# Side-chain substitutions in a minibinder against a clostridial spore coat protein

A helical protein surface that mixes nonpolar side chains with charged and polar ones poses a twofold problem: a binder must cover the nonpolar patches closely without stranding the polar groups beside them. The target here is a spore coat protein from Clostridia, and the binder is an 85-residue miniprotein that meets it with its second and third helices. All structures and binding effects below come from prediction, not from laboratory measurement.

Target sequence: MAGNNNLSPHESLELTELLNSNLIVAKKLQANMSMVQDVDLKSYMDRCLTTKKNCIKAIQGFSGANEDNNFQNL

Starting binder: PSLSSLISIAERTASSSGLSKREKIKALQNILKPMAPMLPAAIERYQEAEKKGDKKGKKEAIKEIKEILKQEDKVLEMILDVLSN

Folding the sequences together gives this model.
Amino acid sequence: MAGNNNLSPHESLELTELLNSNLIVAKKLQANMSMVQDVDLKSYMDRCLTTKKNCIKAIQGFSGANEDNNFQNL
Amino acid sequence: PSLSSLISIAERTASSSGLSKREKIKALQNILKPMAPMLPAAIERYQEAEKKGDKKGKKEAIKEIKEILKQEDKVLEMILDVLSN
Repeated sequence: MAGNNNLSPHESLELTELLNSNLIVAKKLQANMSMVQDVDLKSYMDRCLTTKKNCIKAIQGFSGANEDNNFQNL
Repeated sequence: PSLSSLISIAERTASSSGLSKREKIKALQNILKPMAPMLPAAIERYQEAEKKGDKKGKKEAIKEIKEILKQEDKVLEMILDVLSN
């Protein structure tokens, strides 16, 4: 009921859903890369995967802003 | 819906003065949904062209795959920008 953080329950849930949907997109891209043999295309897809991983890390930072930063390796 | 029409909607959403941060993020997430099947469909066209030795079809499919991924990354960057501001 009375919380010490600035996020409402709705805001926390929506950030979690945003995070989960982006994880699914990144996993699908990774799977699709295995179907591609063209070296230049595969390299391009790998750069896009890196961008998605960085976006996921940034979203995780927003969802944990009121608590201790307990980041491990990603 | 076409890729270009989805991106046009995304750009209008991100720059809207009448939508809250929460509304923008939700609308941008909903634009990613119809984009999701475009990549596997384009990869299927790439694989068909490669199997048939269709070099022209392969180049067209590669161009399409790159464009889909570029625009998907653009929408993701819009979401991040809205979150940051």

Each variant is compared with the template, the best design up to that point. Substitutions are always in the binder, and target residues are identified as such.

## 1. Position 29

The first variant has aspartate in place of Gln29, a helix 2 residue that lies against the target's Leu18. Predicted affinity decreases. Aspartate still reaches the leucine, so the cost may come from holding a negative charge beside a nonpolar side chain.

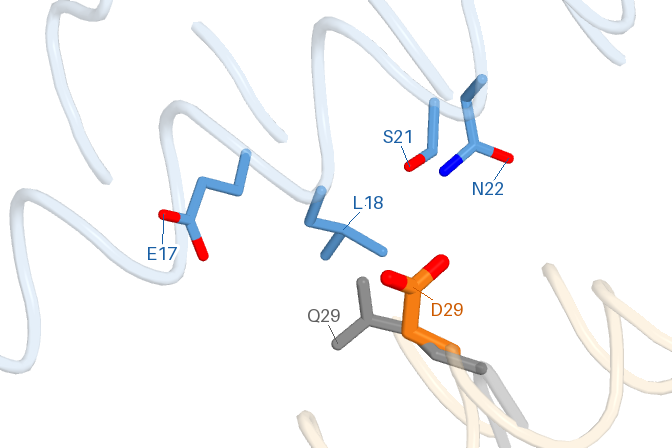
Aspartate in place of Gln29 near the target's Glu17, Leu18, Ser21 and Asn22, with the old side chain gray, the new one orange and target residues blue. The close-ups each come from a single predicted structure, whose polar contacts are dashed; the description keeps to bonds found in a majority of the models.

## 2. Positions 70 and 83

Helix 3 receives threonine in place of Lys70, which grazes the target's Tyr44, and phenylalanine in place of Leu83, which rests on the target's Phe62. This variant is predicted to bind much more weakly.

Thr70 hydrogen-bonds to the target's Tyr44, while binder Lys66 loses its backbone hydrogen bond to that residue. Phe83 touches the target's Leu15 as well as Phe62. The ring may be too bulky here, but neither substitution is tested alone.

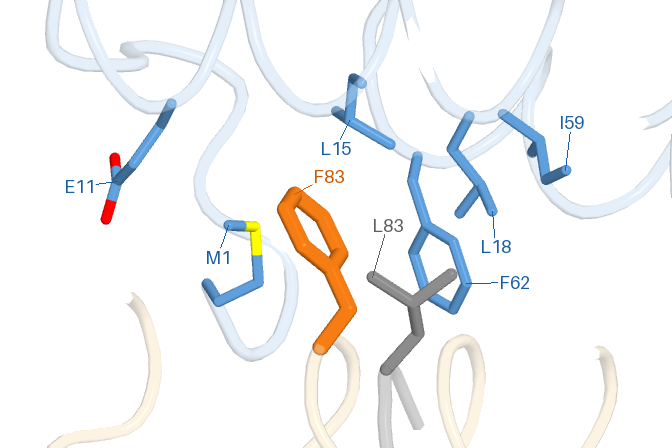
Phenylalanine in place of Leu83, with the target's Leu15, Leu18, Ile59 and Phe62.

## 3. Position 22

Helix 2 takes glutamate in place of Arg22, which lies against the target's Glu14 and forms a salt bridge with it. Predicted affinity falls sharply, and no reliable binding pose emerges. The likely cause is charge reversal, which turns an attractive pair into a repulsive one.

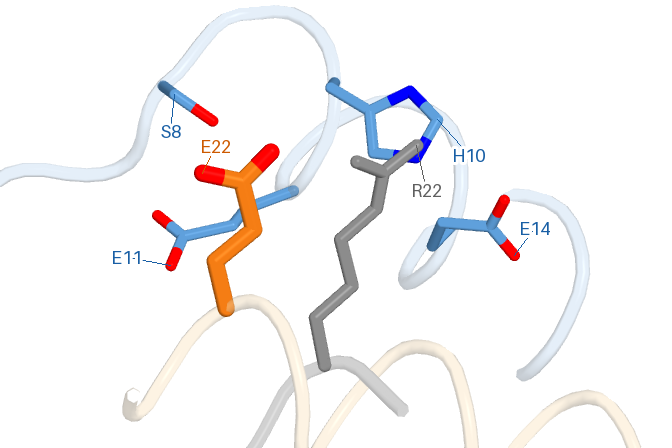
Glutamate in place of Arg22, with the target's His10, Glu11 and Glu14.

## 4. Position 26

One helical turn along, this variant carries arginine in place of Lys26, which only brushes the target's Glu14. Predicted affinity is essentially unchanged, and the template stays. Arg26 forms a salt bridge to that glutamate, which may add little because binder Arg22 already pairs with it.

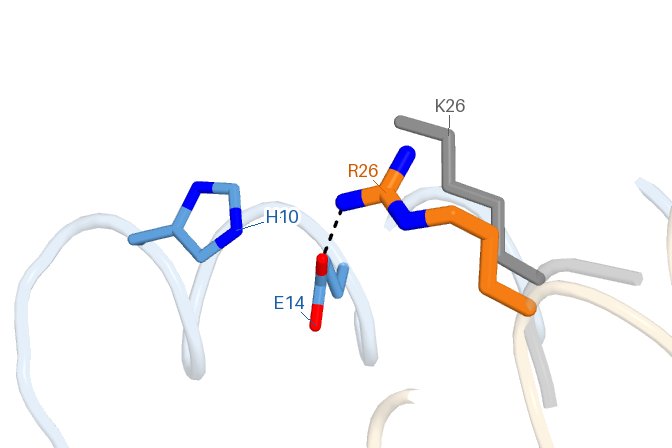
Arginine in place of Lys26, with the target's His10 and Glu14.

## 5. Positions 22 and 50

Helix 2 has lysine in place of Arg22, the partner of the target's Glu14, and leucine in place of Glu50, in marginal contact with the target's Gln37. The variant underperforms in silico by a wide margin.

Lys22 makes no persistent contact, Leu50 remains marginal, and binder Gln47 slips off the target's Met35. Positive charge alone may not suffice at position 22, where arginine offers greater reach and a broad hydrogen-bonding group, although Leu50 could share the blame.

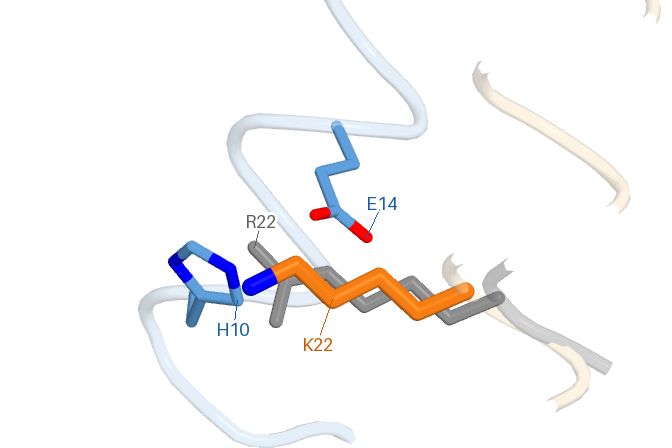
Lysine in place of Arg22, with the target's His10 and Glu14.

## 6. Positions 80 and 83

The end of helix 3 receives methionine in place of Leu80, which covers the target's Cys55 and Ala58, and isoleucine in place of Leu83, next to the target's Phe62. Predicted affinity is far lower.

Both keep their partners, with Met80 adding the target's Asn54 and Ile83 adding its Leu15 and Ile59. However, binder Arg22 loses its salt bridge and binder Tyr46 leaves the target's Leu41. Reshaping this end may shift the whole binder at the expense of distant contacts.

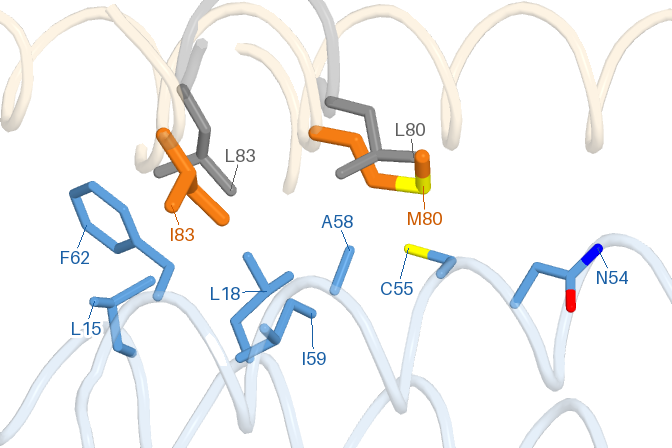
Methionine in place of Leu80 and isoleucine in place of Leu83, with the target's Leu15, Asn54, Cys55, Ala58, Ile59 and Phe62.

## 7. Positions 72 and 76

This variant has asparagine in place of Glu72 and isoleucine in place of Leu76. Both original helix 3 residues engage the target's Lys52, the glutamate through a salt bridge and the leucine through packing. The pair is computed to be strongly unfavorable, and the binder's placement becomes uncertain. Asparagine removes the complementary charge and isoleucine moves bulk toward the backbone; either could be responsible.

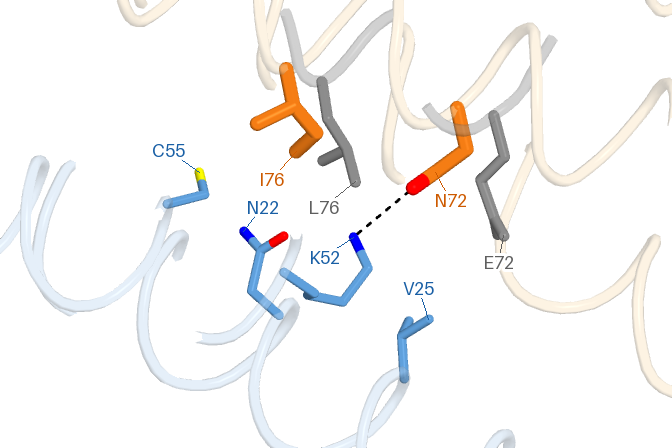
Asparagine in place of Glu72 and isoleucine in place of Leu76, with the target's Asn22, Val25, Lys52 and Cys55.

## 8. Position 43

Helix 2 carries valine in place of Ile43, which sits against the target's Asn32 and Met35. Predicted affinity increases, and this variant becomes the template.

Valine keeps both contacts with one carbon fewer, and binder Leu39 now reaches the target's Leu29. The smaller side chain probably lets the helix settle closer.

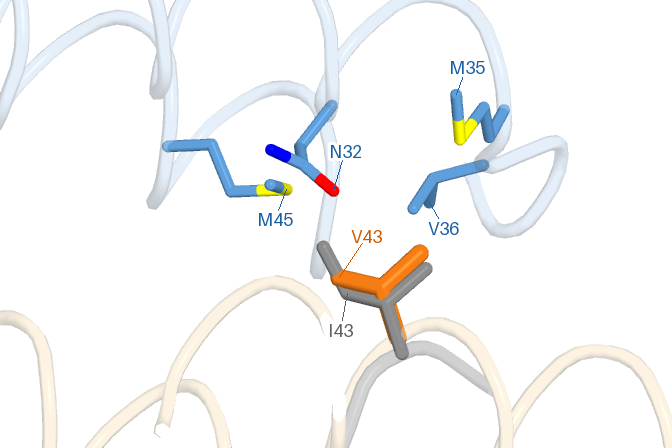
Valine in place of Ile43, with the target's Asn32, Met35, Val36 and Met45.

## 9. Positions 66 and 69

Helix 3 takes leucine in place of Lys66 and isoleucine in place of Leu69. The lysine lies along the target's Leu41 and Tyr44, with a backbone hydrogen bond to the latter, while Leu69 nestles among the target's Leu29, Tyr44, Met45 and Cys48. Predicted affinity decreases steeply, leaving no dependable pose. Isoleucine's branch near the backbone may suit that nonpolar cluster poorly, though its effect cannot be separated from that of Leu66.

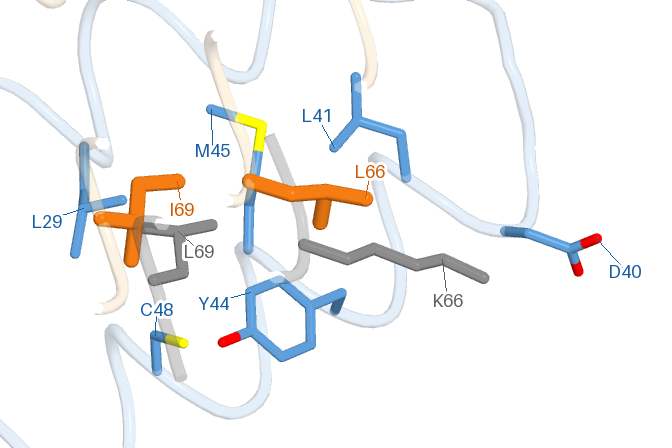
Leucine in place of Lys66 and isoleucine in place of Leu69, with the target's Leu29, Leu41, Tyr44, Met45 and Cys48.

## 10. Positions 47 and 58

Two peripheral side chains are shortened, with serine in place of Gln47 and alanine in place of Lys58. In the template they merely skim the target's Met35 and Asp38, respectively. The variant is predicted to bind far more weakly and cannot be placed with confidence. Such light contacts do not explain so large a loss.

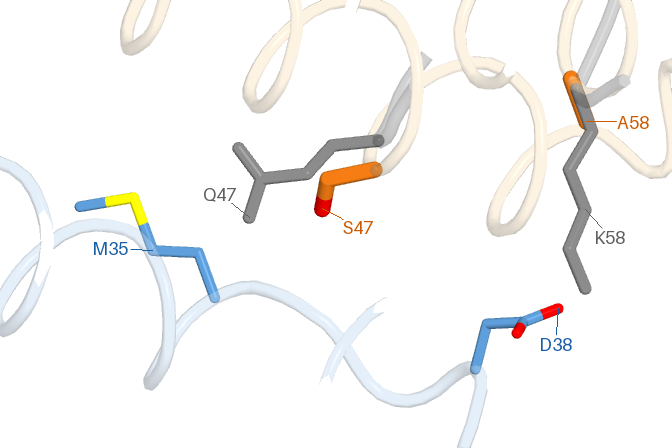
Serine in place of Gln47 and alanine in place of Lys58, overlaid on the template's pose with the target's Met35 and Asp38.

## 11. Positions 66 and 69

Here the binder has histidine in place of Lys66, beside the target's Leu41 and Tyr44, and methionine in place of Leu69, in the cluster around the target's Met45 and Cys48. It underperforms heavily in silico, with no well-defined pose. Together with variant 9, this suggests that the cluster needs leucine's particular shape, although position 66 changes in both cases.

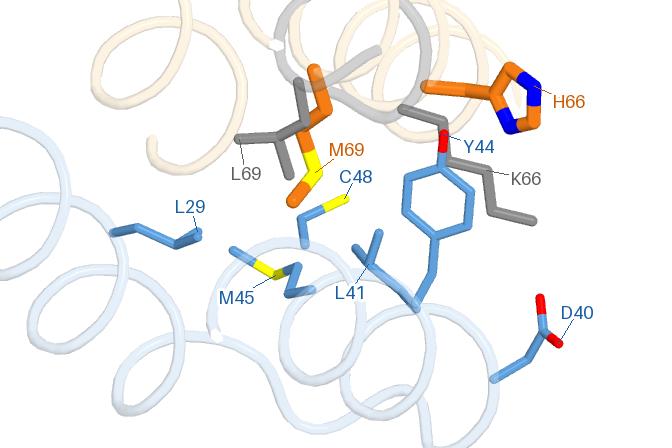
Histidine in place of Lys66 and methionine in place of Leu69, overlaid on the template's pose with the target's Leu29, Leu41, Tyr44, Met45 and Cys48.

## 12. Positions 33 and 76

This variant combines glycine in place of Lys33, a helix 2 residue with no lasting target contact, and methionine in place of Leu76, which leans on the target's Lys52. It is predicted to bind more tightly, and both substitutions join Val43 in the template.

Met76 keeps that contact and extends to the target's Asn22 and Cys55, as suits a long, flexible side chain. Gly33 still has no steady partner, but nearby binder Ala36 gains a backbone hydrogen bond to the target's Lys28. Better packing, a small adjustment of helix 2, or both could account for the gain.

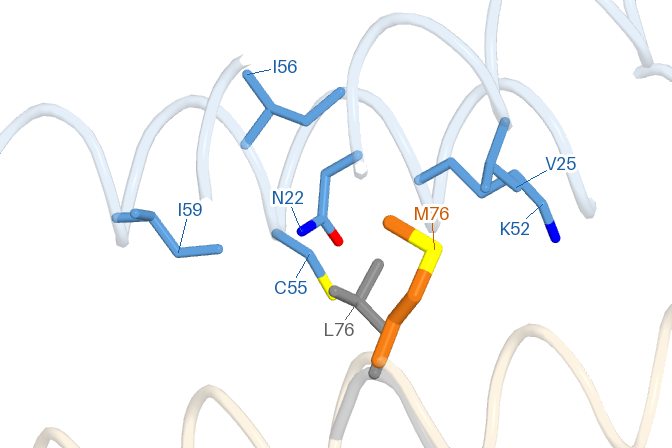
Methionine in place of Leu76, with the target's Asn22, Val25, Lys52 and Cys55.

## 13. Position 66

The next variant has alanine in place of Lys66, which now forms a salt bridge to the target's Asp40 in addition to its contacts with Leu41 and Tyr44. Predicted affinity holds about level, and the template is retained.

Ala66 touches only the target's Tyr44, while binder Met76 picks up the target's Val25. The lysine's interactions therefore appear dispensable. This points toward position 69 in variants 9 and 11, although leucine or histidine at 66 might interfere where alanine does not.

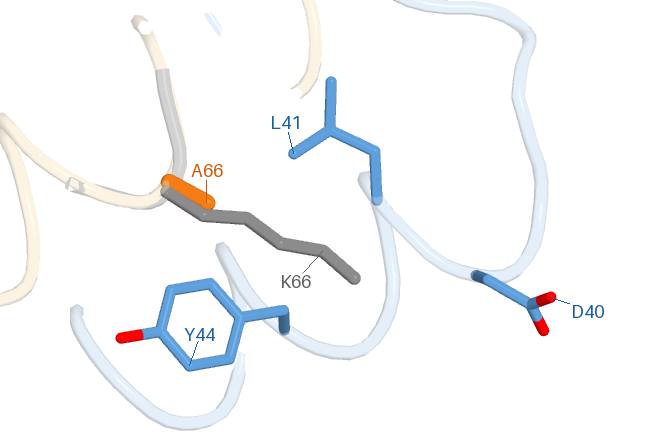
Alanine in place of Lys66, with the target's Asp40, Leu41 and Tyr44.

## 14. Positions 47 and 79

The binder receives histidine in place of Gln47, at the edge of the target's Met35, and glutamate in place of Ile79, which contacts the target's Leu18. The pair is computed to be roughly neutral and is not carried forward.

His47 lies against the target's Met35 and hydrogen-bonds to its backbone. Glu79 stays on the target's Leu18 and hydrogen-bonds to its Asn22, while helix 3 gains contacts with the target's Lys52, Ile56 and Ile59. Meanwhile binder Val43 leaves the target's Met35, and binder Tyr46 loses its hydrogen bond to the target's Gln37 backbone. The gains and losses plausibly cancel.

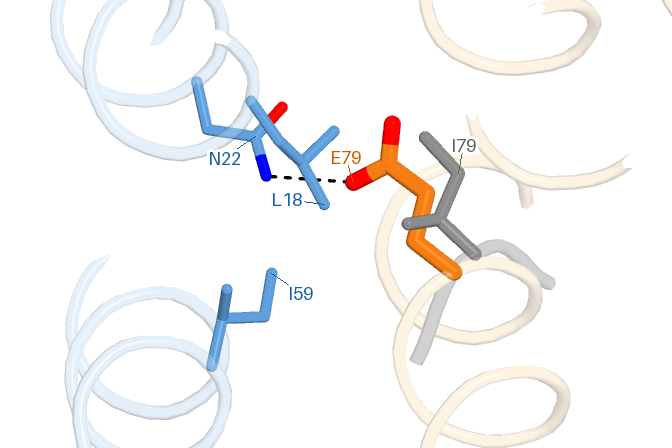
Glutamate in place of Ile79, with the target's Leu18, Asn22 and Ile59.

## 15. Positions 66 and 83

Helix 3 carries leucine in place of Lys66, the partner of the target's Asp40, Leu41 and Tyr44, and glutamine in place of Leu83, which now covers the target's Ile59 and Phe62. Predicted affinity is much lower, and no convincing pose remains. A polar amide on that nonpolar patch is a likely cause, but Leu66 also appears in variant 9 and may contribute.

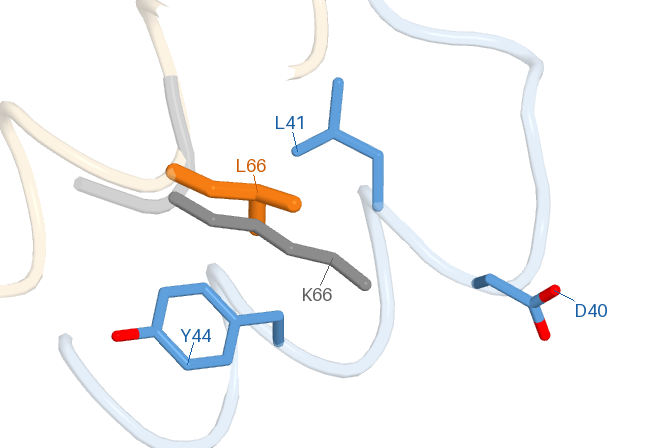
Leucine in place of Lys66, with the target's Asp40, Leu41 and Tyr44.

## 16. Positions 40 and 73

This variant has aspartate in place of Pro40, which abuts the target's Lys28, and asparagine in place of Asp73, which touches the target's Thr51 and pairs with its Lys52. Predicted affinity decreases.

Binder Asp40 hydrogen-bonds to the target's Asn32, but the proline's packing and the Ala36 backbone hydrogen bond to the target's Lys28 disappear. Asn73 keeps its contact with the target's Thr51 but cannot form the salt bridge. Losses at either lysine could explain the decline.

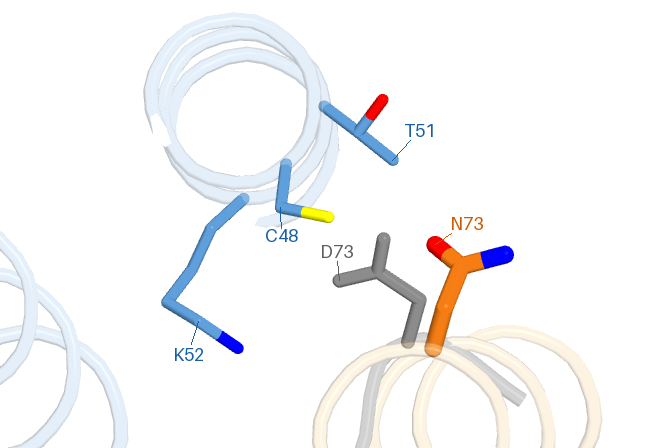
Asparagine in place of Asp73, with the target's Cys48, Thr51 and Lys52.

## 17. Positions 40 and 43

Helix 2 takes glutamine in place of Pro40, beside the target's Lys28, and lysine in place of Val43, against the target's Asn32 and Met35. The combination is computed to be highly unfavorable and yields no trustworthy pose. A long, charged side chain probably fits badly where valine outperforms isoleucine in silico, and losing the proline may add to the cost.

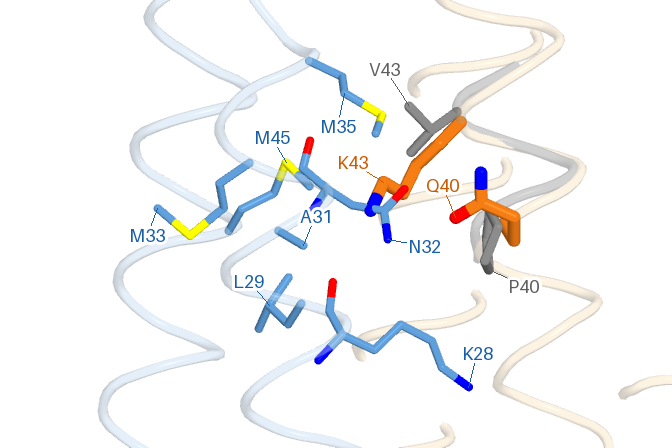
Glutamine in place of Pro40 and lysine in place of Val43, overlaid on the template's pose with the target's Lys28, Leu29, Asn32 and Met35.

## The resulting design

The best design is variant 12, with valine in place of Ile43, glycine in place of Lys33 and methionine in place of Leu76. It outperforms the starting binder in silico, and its interface is predicted with confidence.

Final binder: PSLSSLISIAERTASSSGLSKREKIKALQNILGPMAPMLPAAVERYQEAEKKGDKKGKKEAIKEIKEILKQEDKVMEMILDVLSN

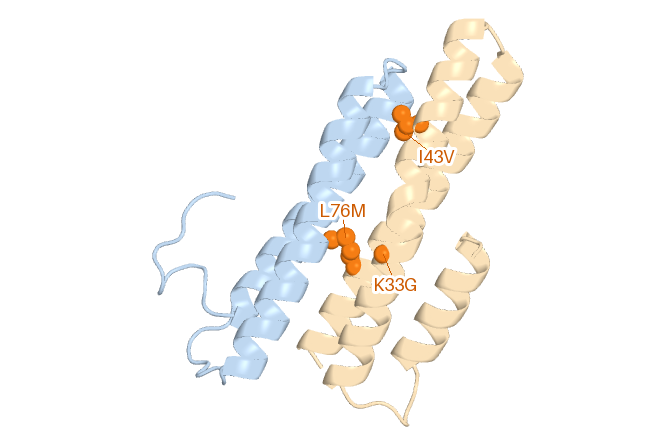
The final complex, with the target pale blue, the binder pale orange and the side chains that differ from the start as orange spheres.

## What the predictions favor

The predictions favor closely fitted nonpolar side chains: Leu69 in the cluster around the target's Tyr44 and Met45, a small valine at 43 against its Asn32 and Met35, and Leu80 and Leu83 over its Ala58, Ile59 and Phe62. Methionine at 76 is favored together with Gly33. Binder Tyr46, never substituted, covers the target's Val36 and Leu41 and hydrogen-bonds to the loop backbone between them.

They also favor arginine at 22 opposite the target's Glu14, acidic residues at 72 and 73 around its Lys52, and proline at 40 beside its Lys28. Apart from positions 22 and 43, these preferences rest on paired substitutions and are less certain. Position 26 tolerates arginine and position 66 tolerates alanine, neither with a predicted gain.

The changes to avoid are negative charge at 22 or 29 and, more tentatively, lysine at 22 or 43, leucine or histidine at 66, reshaping of Leu69 or Leu83, and shortening Gln47 and Lys58 together. Extra contacts do not by themselves raise predicted affinity, and they appear most useful when the existing ones survive.